# Nanobody variants against zebrafish barrier-to-autointegration factor

The target is barrier-to-autointegration factor from Danio rerio, a small DNA-binding protein. The site combines a stretch near its N-terminus, part of a central helix, and the final helix with the C-terminal residue.

Target sequence: MSSTSQKHKDFVAEPMGEKSVMALAGIGEVLGKRLEEKGFDKAYVVLGQFLVLRKDEELFREWLKDTCGANTKQQGDCYSCLREWCDSFL

Starting nanobody (VHH) sequence: QWQLVESGGGLVQAGGSLRLSCTASGFTVSIVGMGWYRQTAGNEREWVAFINLGGVIRYADSVKGRFTISRDNAKNTVYLQMNSLKPEDTAVYYCAARTLENIGRPHWGQGTPVTVSS

The predicted pose of the binder on its target:
């Protein structure tokens, strides 16, 4: 059973603006730095990739794993965070 | 060229009401996300309310139950009904349009000042 973290709740509560990629649920310092190194320094850049993949869960999880080494839980947390944010603000 | 023009600001007593309007030109409000932000002197702009493409509405906690965002597609206008106003609502209010190209930094209007006196 996945539980909704405070980080998830904080992220989906408002427009993301120019928040760091590290504001996304599942993305801490280690994964965030790896994403930054590849040009994904803002949450909205990762959202851009999510939208390119047409919000597909399997494709997004795989991309995140391949890009920054996210594990299964981190993949799920980030996906759910972005999907819920989009339901409210996109 | 996209333009947003806010109106309806002014001076009002605490407990009073104001209705802000935001009229768009160059695009149709029903095909983009639309929001209201506000800014006090010396601070960053603060999000207030948002209506997304699908009509889903969200509010900042500080205004829930007091403010209502709505959209009139026939007039290409978005409104912010502000009730039970408090001195802390004093700010310049900005309308914003958000597209995929500007998710991080929306198109802004010029702003309409609101002053709530105690």
């Amino acid at each position: 059973m996945s539980s909704t973290s405070q980080k998830h709740k904080d992220f989906v509560a408002e427009p993301m603006g120019e928040k760091s990629v590290m504001a996304l649920a599942g993305i801490g310092e280690v994964l965030g730095k790896r994403l930054e190194e590849k040009g994904f320094d803002k949450a909205y850049v990762v959202l851009g990739q999510f939208l390119v993949l047409r919000k597909d869960e399997e494709l997004f999880r795989e991309w995140l794993k391949d890009t920054c080494g996210a594990n299964t839980k981190q993949q799920g947390d980030c996906y759910s965070c972005l999907r819920e944010w989009c339901d409210s603000f996109l | 060229q996209w333009q947003l023009v806010e109106s309806g600001g002014g001076l009002v007593q605490a407990g009073g009401s104001l209705r802000l309007s935001c009229t768009a030109s160059g695009f149709t409000v029903s095909i983009v996300g639309m929001g209201w932000y506000r800014q006090t002197a010396g601070n960053e702009r603060e999000w207030v309310a948002f209506i997304n493409l699908g009509g889903v509405i969200r509010y900042a906690d500080s205004v829930k139950g007091r403010f209502t965002i709505s959209r009139d597609n026939a007039k290409n206008t978005v409104y912010l009904q502000m009730n039970s106003l408090k001195p802390e609502d004093t700010a310049v209010y900005y309308c914003a349009a958000r597209t995929l190209e500007n998710i991080g930094r929306p198109h802004w209007g010029q702003g309409t000042p609101v002053t709530v006196s105690s």

Residues are numbered sequentially along each chain, not by an antibody scheme. All structures and binding changes are computed predictions, not laboratory measurements.

In the starting model, the binder's framework residue Trp47 rests against target Glu14, Pro15 and Phe89. In the binder's CDR2, Phe50, Asn52, Leu53 and Arg58 engage the target's last residues, Asp87 to Leu90, while Ile103 of CDR3 meets target Met16 and Leu47. Each trial mutates the baseline, meaning the best binder design up to that point.

## 1. V56T

V56T in CDR2 is predicted to leave binding about the same. Valine and threonine both only graze target Asp87 and Ser88, and their similar shape probably makes the exchange easy. A backbone hydrogen bond between binder Leu53 and target Leu90 disappears without evident cost. The starting design remains the baseline.

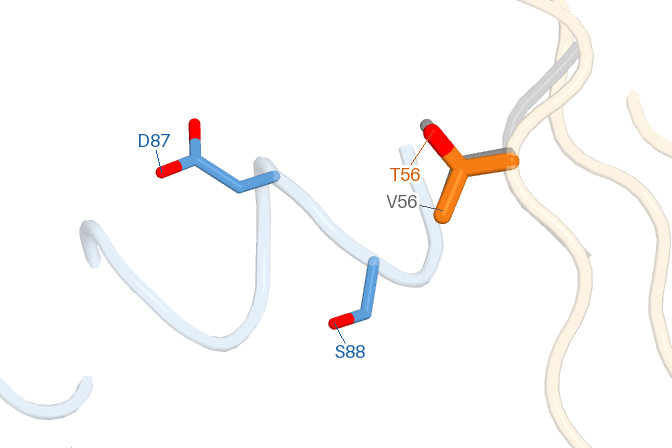
V56T beside target Asp87 and Ser88, with the old side chain in gray, the new one in orange and target residues in blue. Only one of the repeated predictions is pictured each time, with dashes for its possible hydrogen bonds; the text follows the consensus of the predictions, so the two can differ.

## 2. R58L

R58L in CDR2 is predicted to weaken binding sharply and is rejected. The arginine hydrogen-bonds to target Ser88 and lies against both Ser88 and Phe89. Leucine is shorter and has no polar group, so it plausibly cannot fill this role. The mutant has no reliable modelled placement, which leaves its contacts unknown.

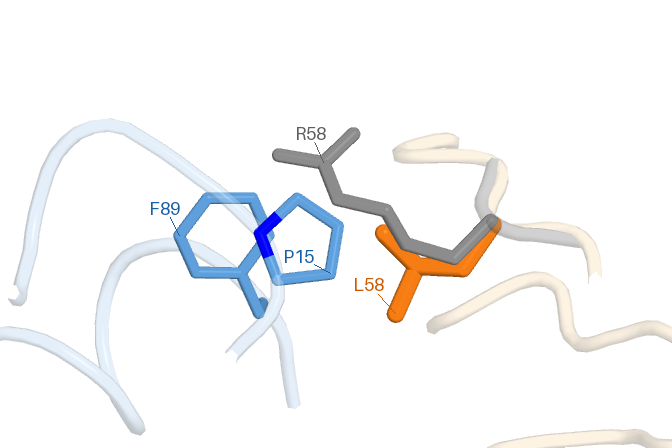
R58L with target Pro15 and Phe89, the old binder superimposed on the new pose.

## 3. R98W

The CDR3 mutation R98W is also predicted to weaken binding greatly. The arginine makes only marginal contact with target Pro15 and Phe89, and the tryptophan variant cannot be positioned with confidence. A lack of room for the rigid indole ring is a likelier cause than the loss of such light contacts. The baseline is unchanged.

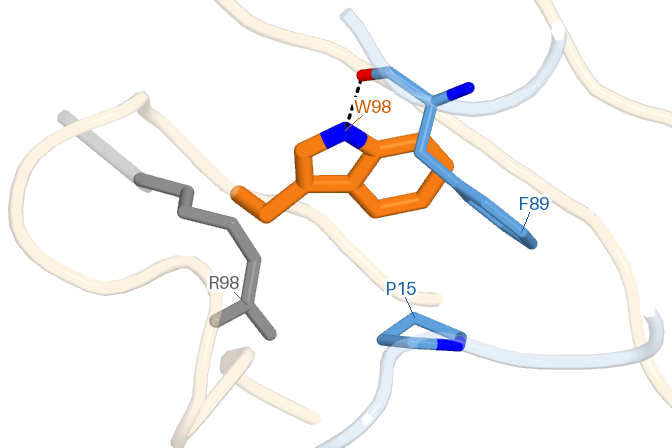
R98W near target Pro15 and Phe89.

## 4. R105H

With R105H in CDR3, predicted binding is essentially unchanged. Arginine only brushes target Glu18, whereas histidine sits against it and forms a hydrogen bond. Elsewhere, binder Leu53 loses its backbone bond to target Leu90. The new polar contact brings no net advantage, and the mutation is not kept.

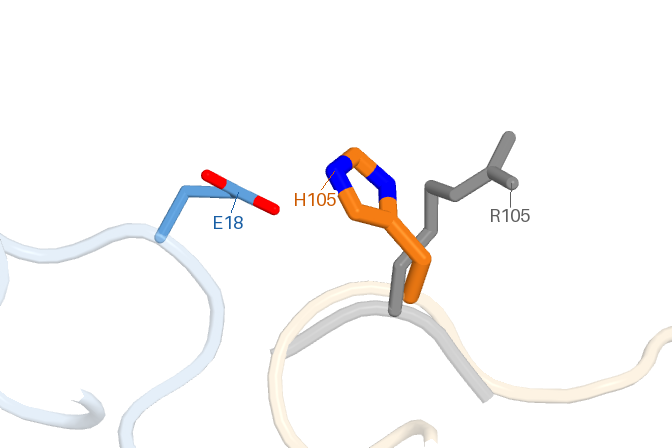
R105H next to target Glu18.

## 5. I103V

I103V in CDR3 is predicted to weaken binding slightly. Isoleucine contacts target Met16 and Leu47. Valine keeps Leu47 but trades Met16 for target Tyr44 and Trp85, and binder Leu100 gains contact with target Leu51. Despite these new neighbors, the smaller side chain may fill the hydrophobic surface less well. Isoleucine stays.

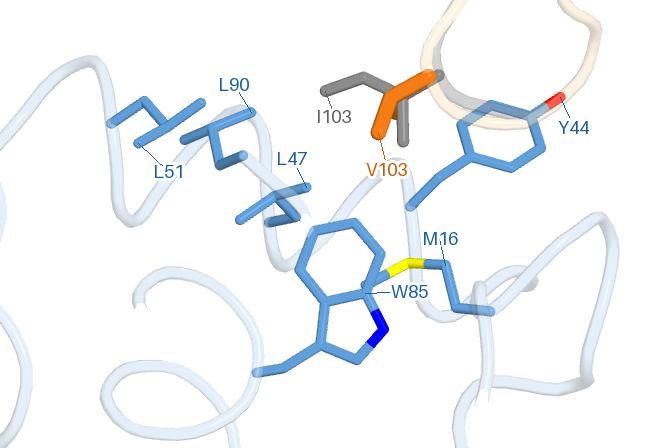
I103V among target Met16, Tyr44, Leu47, Leu51, Trp85 and Leu90.

## 6. I57T

I57T in CDR2 is predicted to weaken binding and is dropped. Neither side chain contacts the target consistently. However, binder Ile103 shifts from target Met16 to Tyr44, and the backbone bond from binder Leu53 to target Leu90 is lost. The effect may be indirect, through the way isoleucine supports CDR2, but the contacts do not establish a cause.

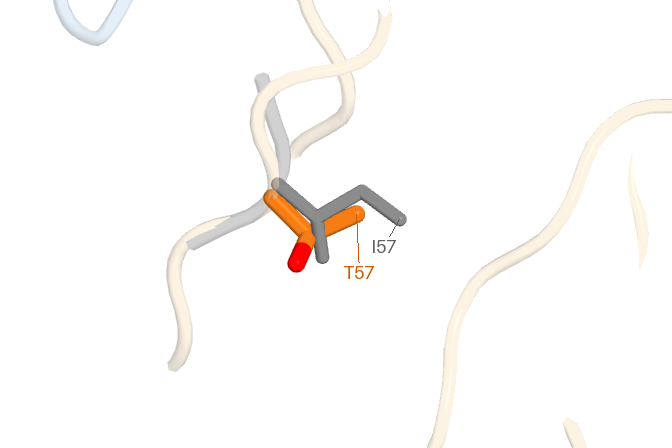
I57T, with no target residue close enough to be drawn.

## 7. L100M and G104Y

Together, the CDR3 mutations L100M and G104Y make little difference to predicted binding. Methionine settles against target Leu51 and Leu90, which leucine only skims. Tyrosine packs against target Tyr44, replacing glycine's faint contacts with target Gly17, Glu18 and Tyr44.

Binder Ile103 meanwhile exchanges target Met16 for Leu90, and binder Leu53 loses its backbone bond. Gains and losses may cancel, although the two mutations cannot be judged separately. Neither is carried forward.

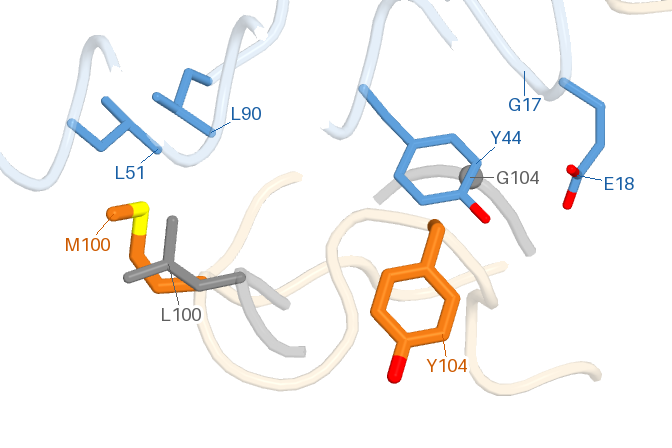
L100M and G104Y with target Gly17, Glu18, Tyr44, Leu51 and Leu90.

## 8. R58K

R58K in CDR2 is predicted to be roughly neutral. Lysine preserves the packing against target Ser88 and Phe89, but the hydrogen bond to Ser88 is gone, as is the backbone bond of binder Leu53. Set beside R58L, this suggests that a long, positively charged side chain matters more here than the particular hydrogen bond. The baseline keeps arginine.

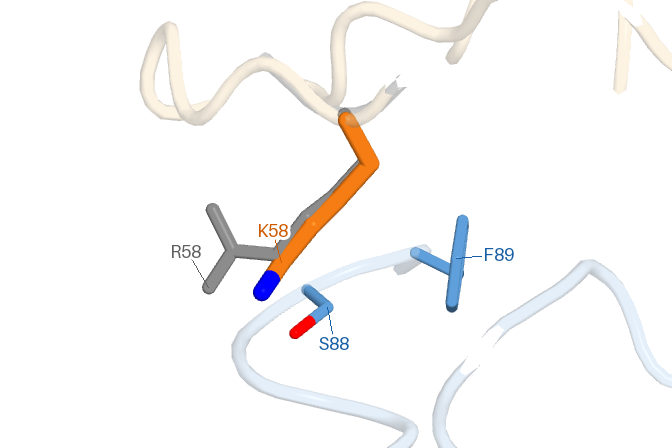
R58K beside target Ser88 and Phe89.

## 9. G104S

G104S in CDR3 leaves predicted binding about level with the baseline and is not adopted. Where glycine makes only glancing contacts, serine hydrogen-bonds to target Glu18 and rests against target Tyr44. Binder Ile103 loses contact with target Met16, which may offset the gain.

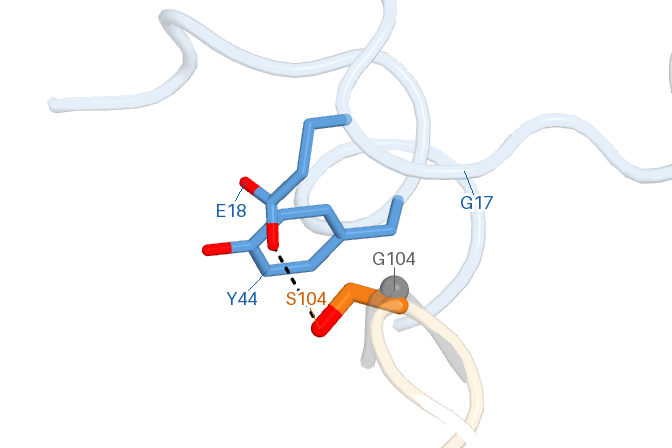
G104S with target Gly17, Glu18 and Tyr44.

## 10. N52L

N52L in CDR2 is predicted to weaken binding severely. The asparagine hydrogen-bonds to the backbone of target Asp87 and Ser88 and fits against Ser88, Phe89 and Leu90. The leucine variant yields no trustworthy model of the complex.

The end of a helix typically exposes backbone carbonyls, which an amide can satisfy and a hydrocarbon side chain cannot. That difference probably explains the loss, and asparagine is retained.

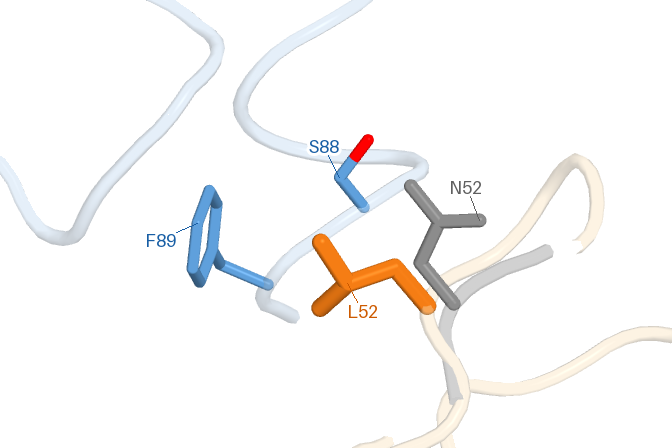
N52L with target Ser88 and Phe89, the old binder overlaid on the new pose.

## 11. E101Y

E101Y in CDR3 is predicted to strengthen binding and enters the baseline. Neither glutamate nor tyrosine has a persistent contact with the target, so direct contacts do not explain the gain. Removing a negative charge or altering the loop's preferred shape could contribute.

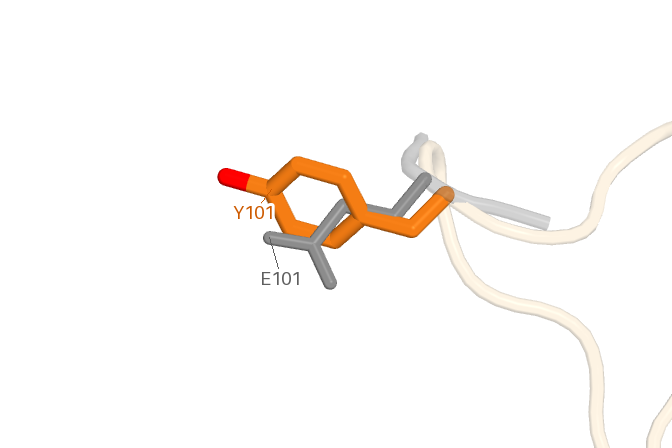
E101Y, with no target residue near enough to show.

## 12. L53I and L100I

L53I in CDR2 and L100I in CDR3 are jointly predicted to strengthen binding, and both join E101Y in the baseline. At binder position 53, the backbone hydrogen bond to target Leu90 gives way to a light touch. At position 100, leucine already packs against target Leu90 in this background, and isoleucine does likewise.

Isoleucine branches closer to the backbone and may restrain the loops favorably. The contacts offer no clear explanation, however, and neither mutation can be credited alone.

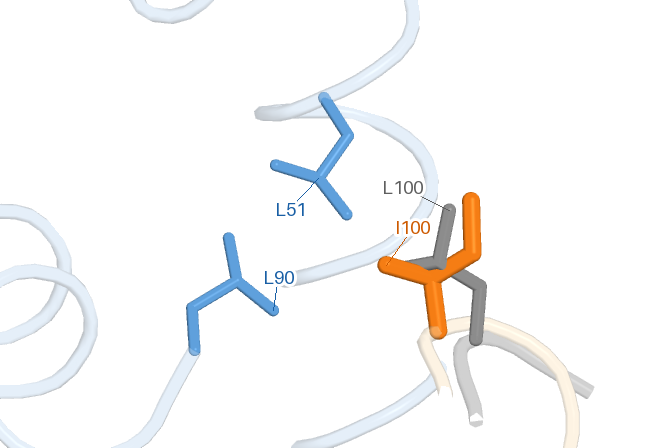
L100I beside target Leu51 and Leu90.

## 13. I31D

The CDR1 mutation I31D is predicted to strengthen binding and is carried forward. Neither residue is in steady contact with the target, but binder Ile100 now also reaches target Leu51. The benefit may come from this indirect improvement in hydrophobic packing, or from aspartate better suiting a position outside the interface.

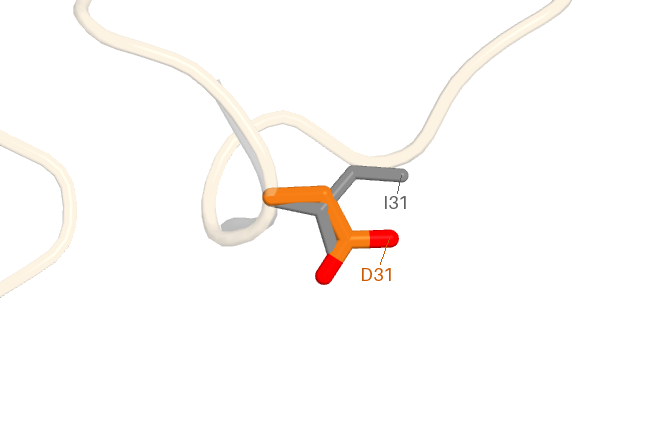
I31D, with no target residue within drawing range.

## 14. R105H

Applied to the updated baseline, R105H is predicted to weaken binding and is rejected. Both side chains at this CDR3 position now merely skim target Glu18, and histidine does not form the hydrogen bond seen in trial 4. It may therefore give up arginine's attraction to the glutamate with nothing in return. A mutation that is neutral in one background can be costly in another.

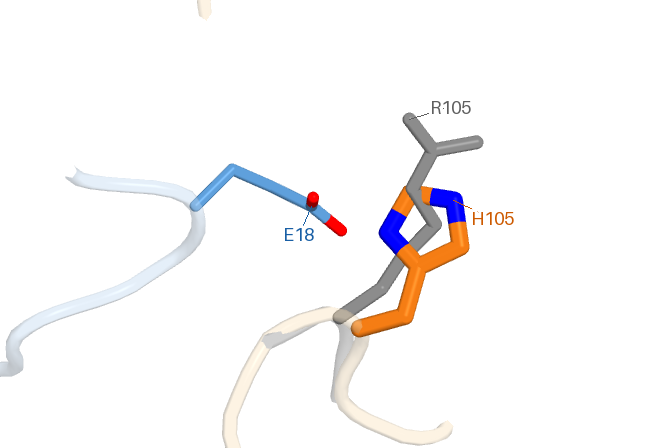
R105H near target Glu18.

## 15. R98Y

R98Y in CDR3 is predicted to weaken binding. In the current baseline, the arginine hydrogen-bonds to the backbone of target Phe89. Tyrosine loses that bond and only grazes target Pro15. Binder Asn52 and Ile103 gain contact with target Leu90, while Ile103 leaves target Tyr44.

As with tryptophan, an aromatic ring seems a poor substitute for a flexible polar side chain here. The mutation is discarded.

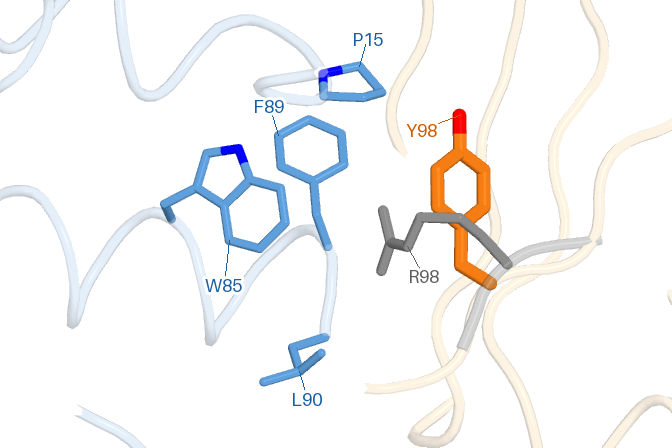
R98Y with target Pro15, Trp85, Phe89 and Leu90.

## 16. F50R and G104N

Combining F50R in CDR2 with G104N in CDR3 is predicted to weaken binding greatly, and neither is kept. In the baseline, the phenylalanine lies against target Phe89, and the glycine lightly touches target Gly17, Glu18 and Tyr44. The double mutant's placement is too uncertain to read contacts from.

Putting a charge into an aromatic contact is the more plausible cause, since position 104 tolerates serine, but neither mutation is tested alone.

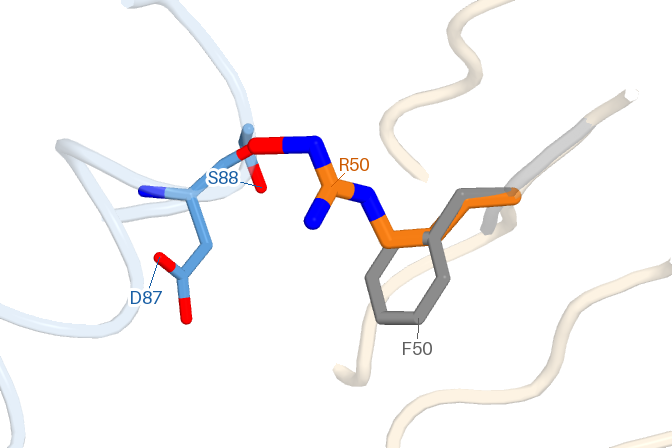
F50R with target Asp87 and Ser88, the old binder superimposed on the new pose.

## 17. V56Y

V56Y in CDR2 is predicted to weaken binding sharply. Valine sits just within reach of target Asp87 and Ser88, and with tyrosine no dependable binding arrangement emerges. Because threonine is tolerated in trial 1, size is the likely problem: a large ring may crowd the end of the target helix. Valine stays.

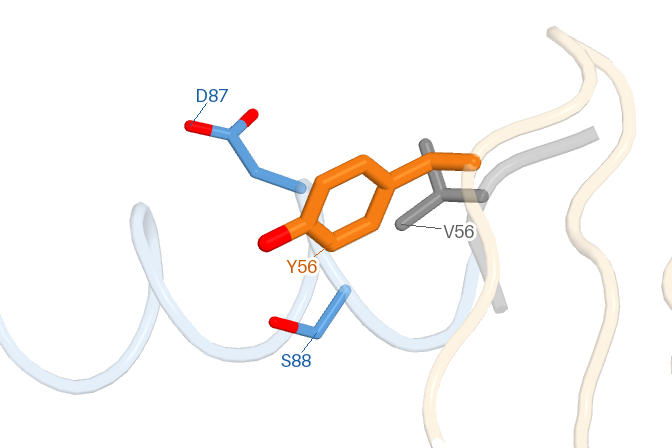
V56Y near target Asp87 and Ser88.

## 18. R58T and G104E

R58T in CDR2, paired with G104E in CDR3, is predicted to weaken binding by a large margin. Threonine keeps contact with target Phe89 but loses both the hydrogen bond and the packing with Ser88. The new glutamate lies against target Tyr44 and Glu18, which glycine only brushes, bringing like charges together.

Binder Arg98 also loses its bond to target Phe89, and binder Ile103 leaves target Tyr44 and Trp85. Binder Asn52 gains packing and a hydrogen bond with target Leu90, evidently too little to compensate. Either mutation could be responsible, and both are rejected.

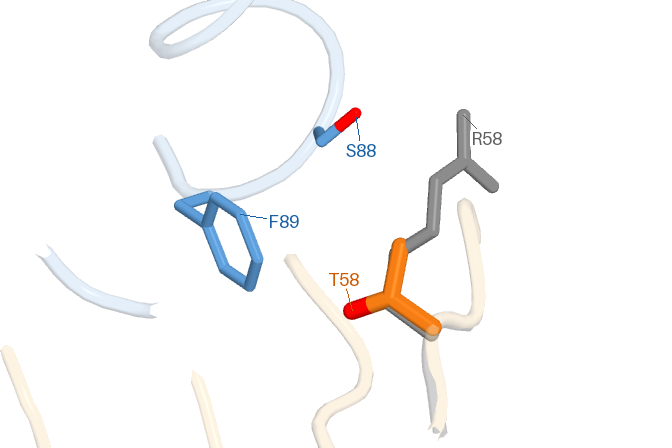
R58T beside target Ser88 and Phe89.

## 19. R98Q

R98Q in CDR3 is predicted to strengthen binding and is adopted. Glutamine keeps the hydrogen bond that arginine makes to the backbone of target Phe89, so the contacts alone do not account for the gain. A smaller, neutral side chain may supply that bond at less cost beside a hydrophobic surface. This reading also fits the poor results with bulky tryptophan and tyrosine.

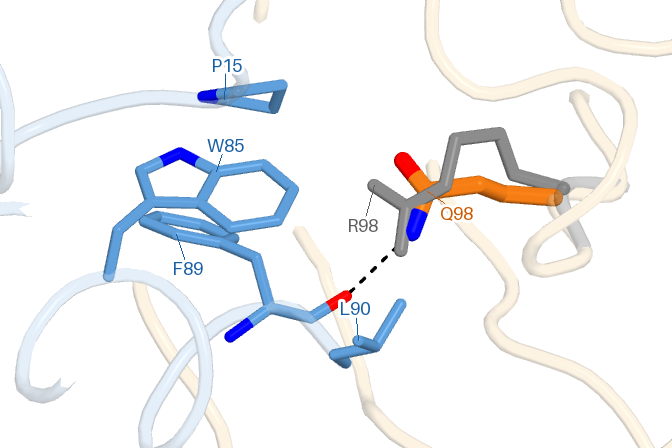
R98Q with target Pro15, Trp85, Phe89 and Leu90.

## Final design and interface requirements

The best design carries I31D, L53I, R98Q, L100I and E101Y. It is predicted to bind far more strongly than the starting design, and its interface is modelled with confidence.

Final sequence: QWQLVESGGGLVQAGGSLRLSCTASGFTVSDVGMGWYRQTAGNEREWVAFINIGGVIRYADSVKGRFTISRDNAKNTVYLQMNSLKPEDTAVYYCAAQTIYNIGRPHWGQGTPVTVSS

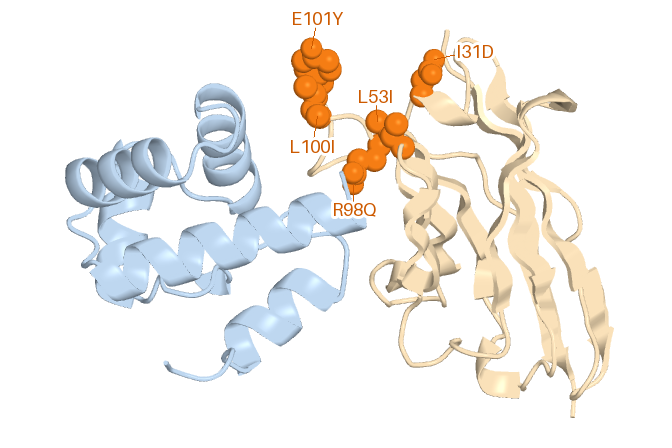
The final complex, with the target in pale blue, the binder in pale orange and side chains that differ from the start as orange spheres.

The predictions favor a binder that surrounds the target's C-terminal end with aromatic packing and hydrogen bonds. Binder Trp47 and Phe50 provide aromatic surfaces for target Phe89, and Trp47, which no trial varies, also covers target Glu14 and Pro15. Amides are preferred at binder positions 52 and 98, where asparagine bonds to the backbone of target Asp87 and Ser88, and glutamine to that of Phe89. Binder position 58 suits a long, basic side chain, either arginine or lysine, against target Ser88 and Phe89.

The neighboring hydrophobic surface favors aliphatic residues in CDR3. Binder Ile100 covers target Leu51 and Leu90, while binder Ile103, slightly preferred over valine, covers target Met16, Tyr44, Leu47 and Trp85. Outside direct contact, the predictions favor Asp31, Ile57 and Tyr101 in the binder, for reasons that remain unclear.

The predictions argue against leucine at binder positions 52 and 58, large aromatic rings at 56 and 98, and histidine at 105 in the later background. On the less certain evidence of paired mutations, they also disfavor arginine at 50, threonine at 58 and glutamate at 104. Adding a hydrogen bond to target Glu18 brings no predicted gain, so the priority is to preserve the fit around target Asp87 to Leu90.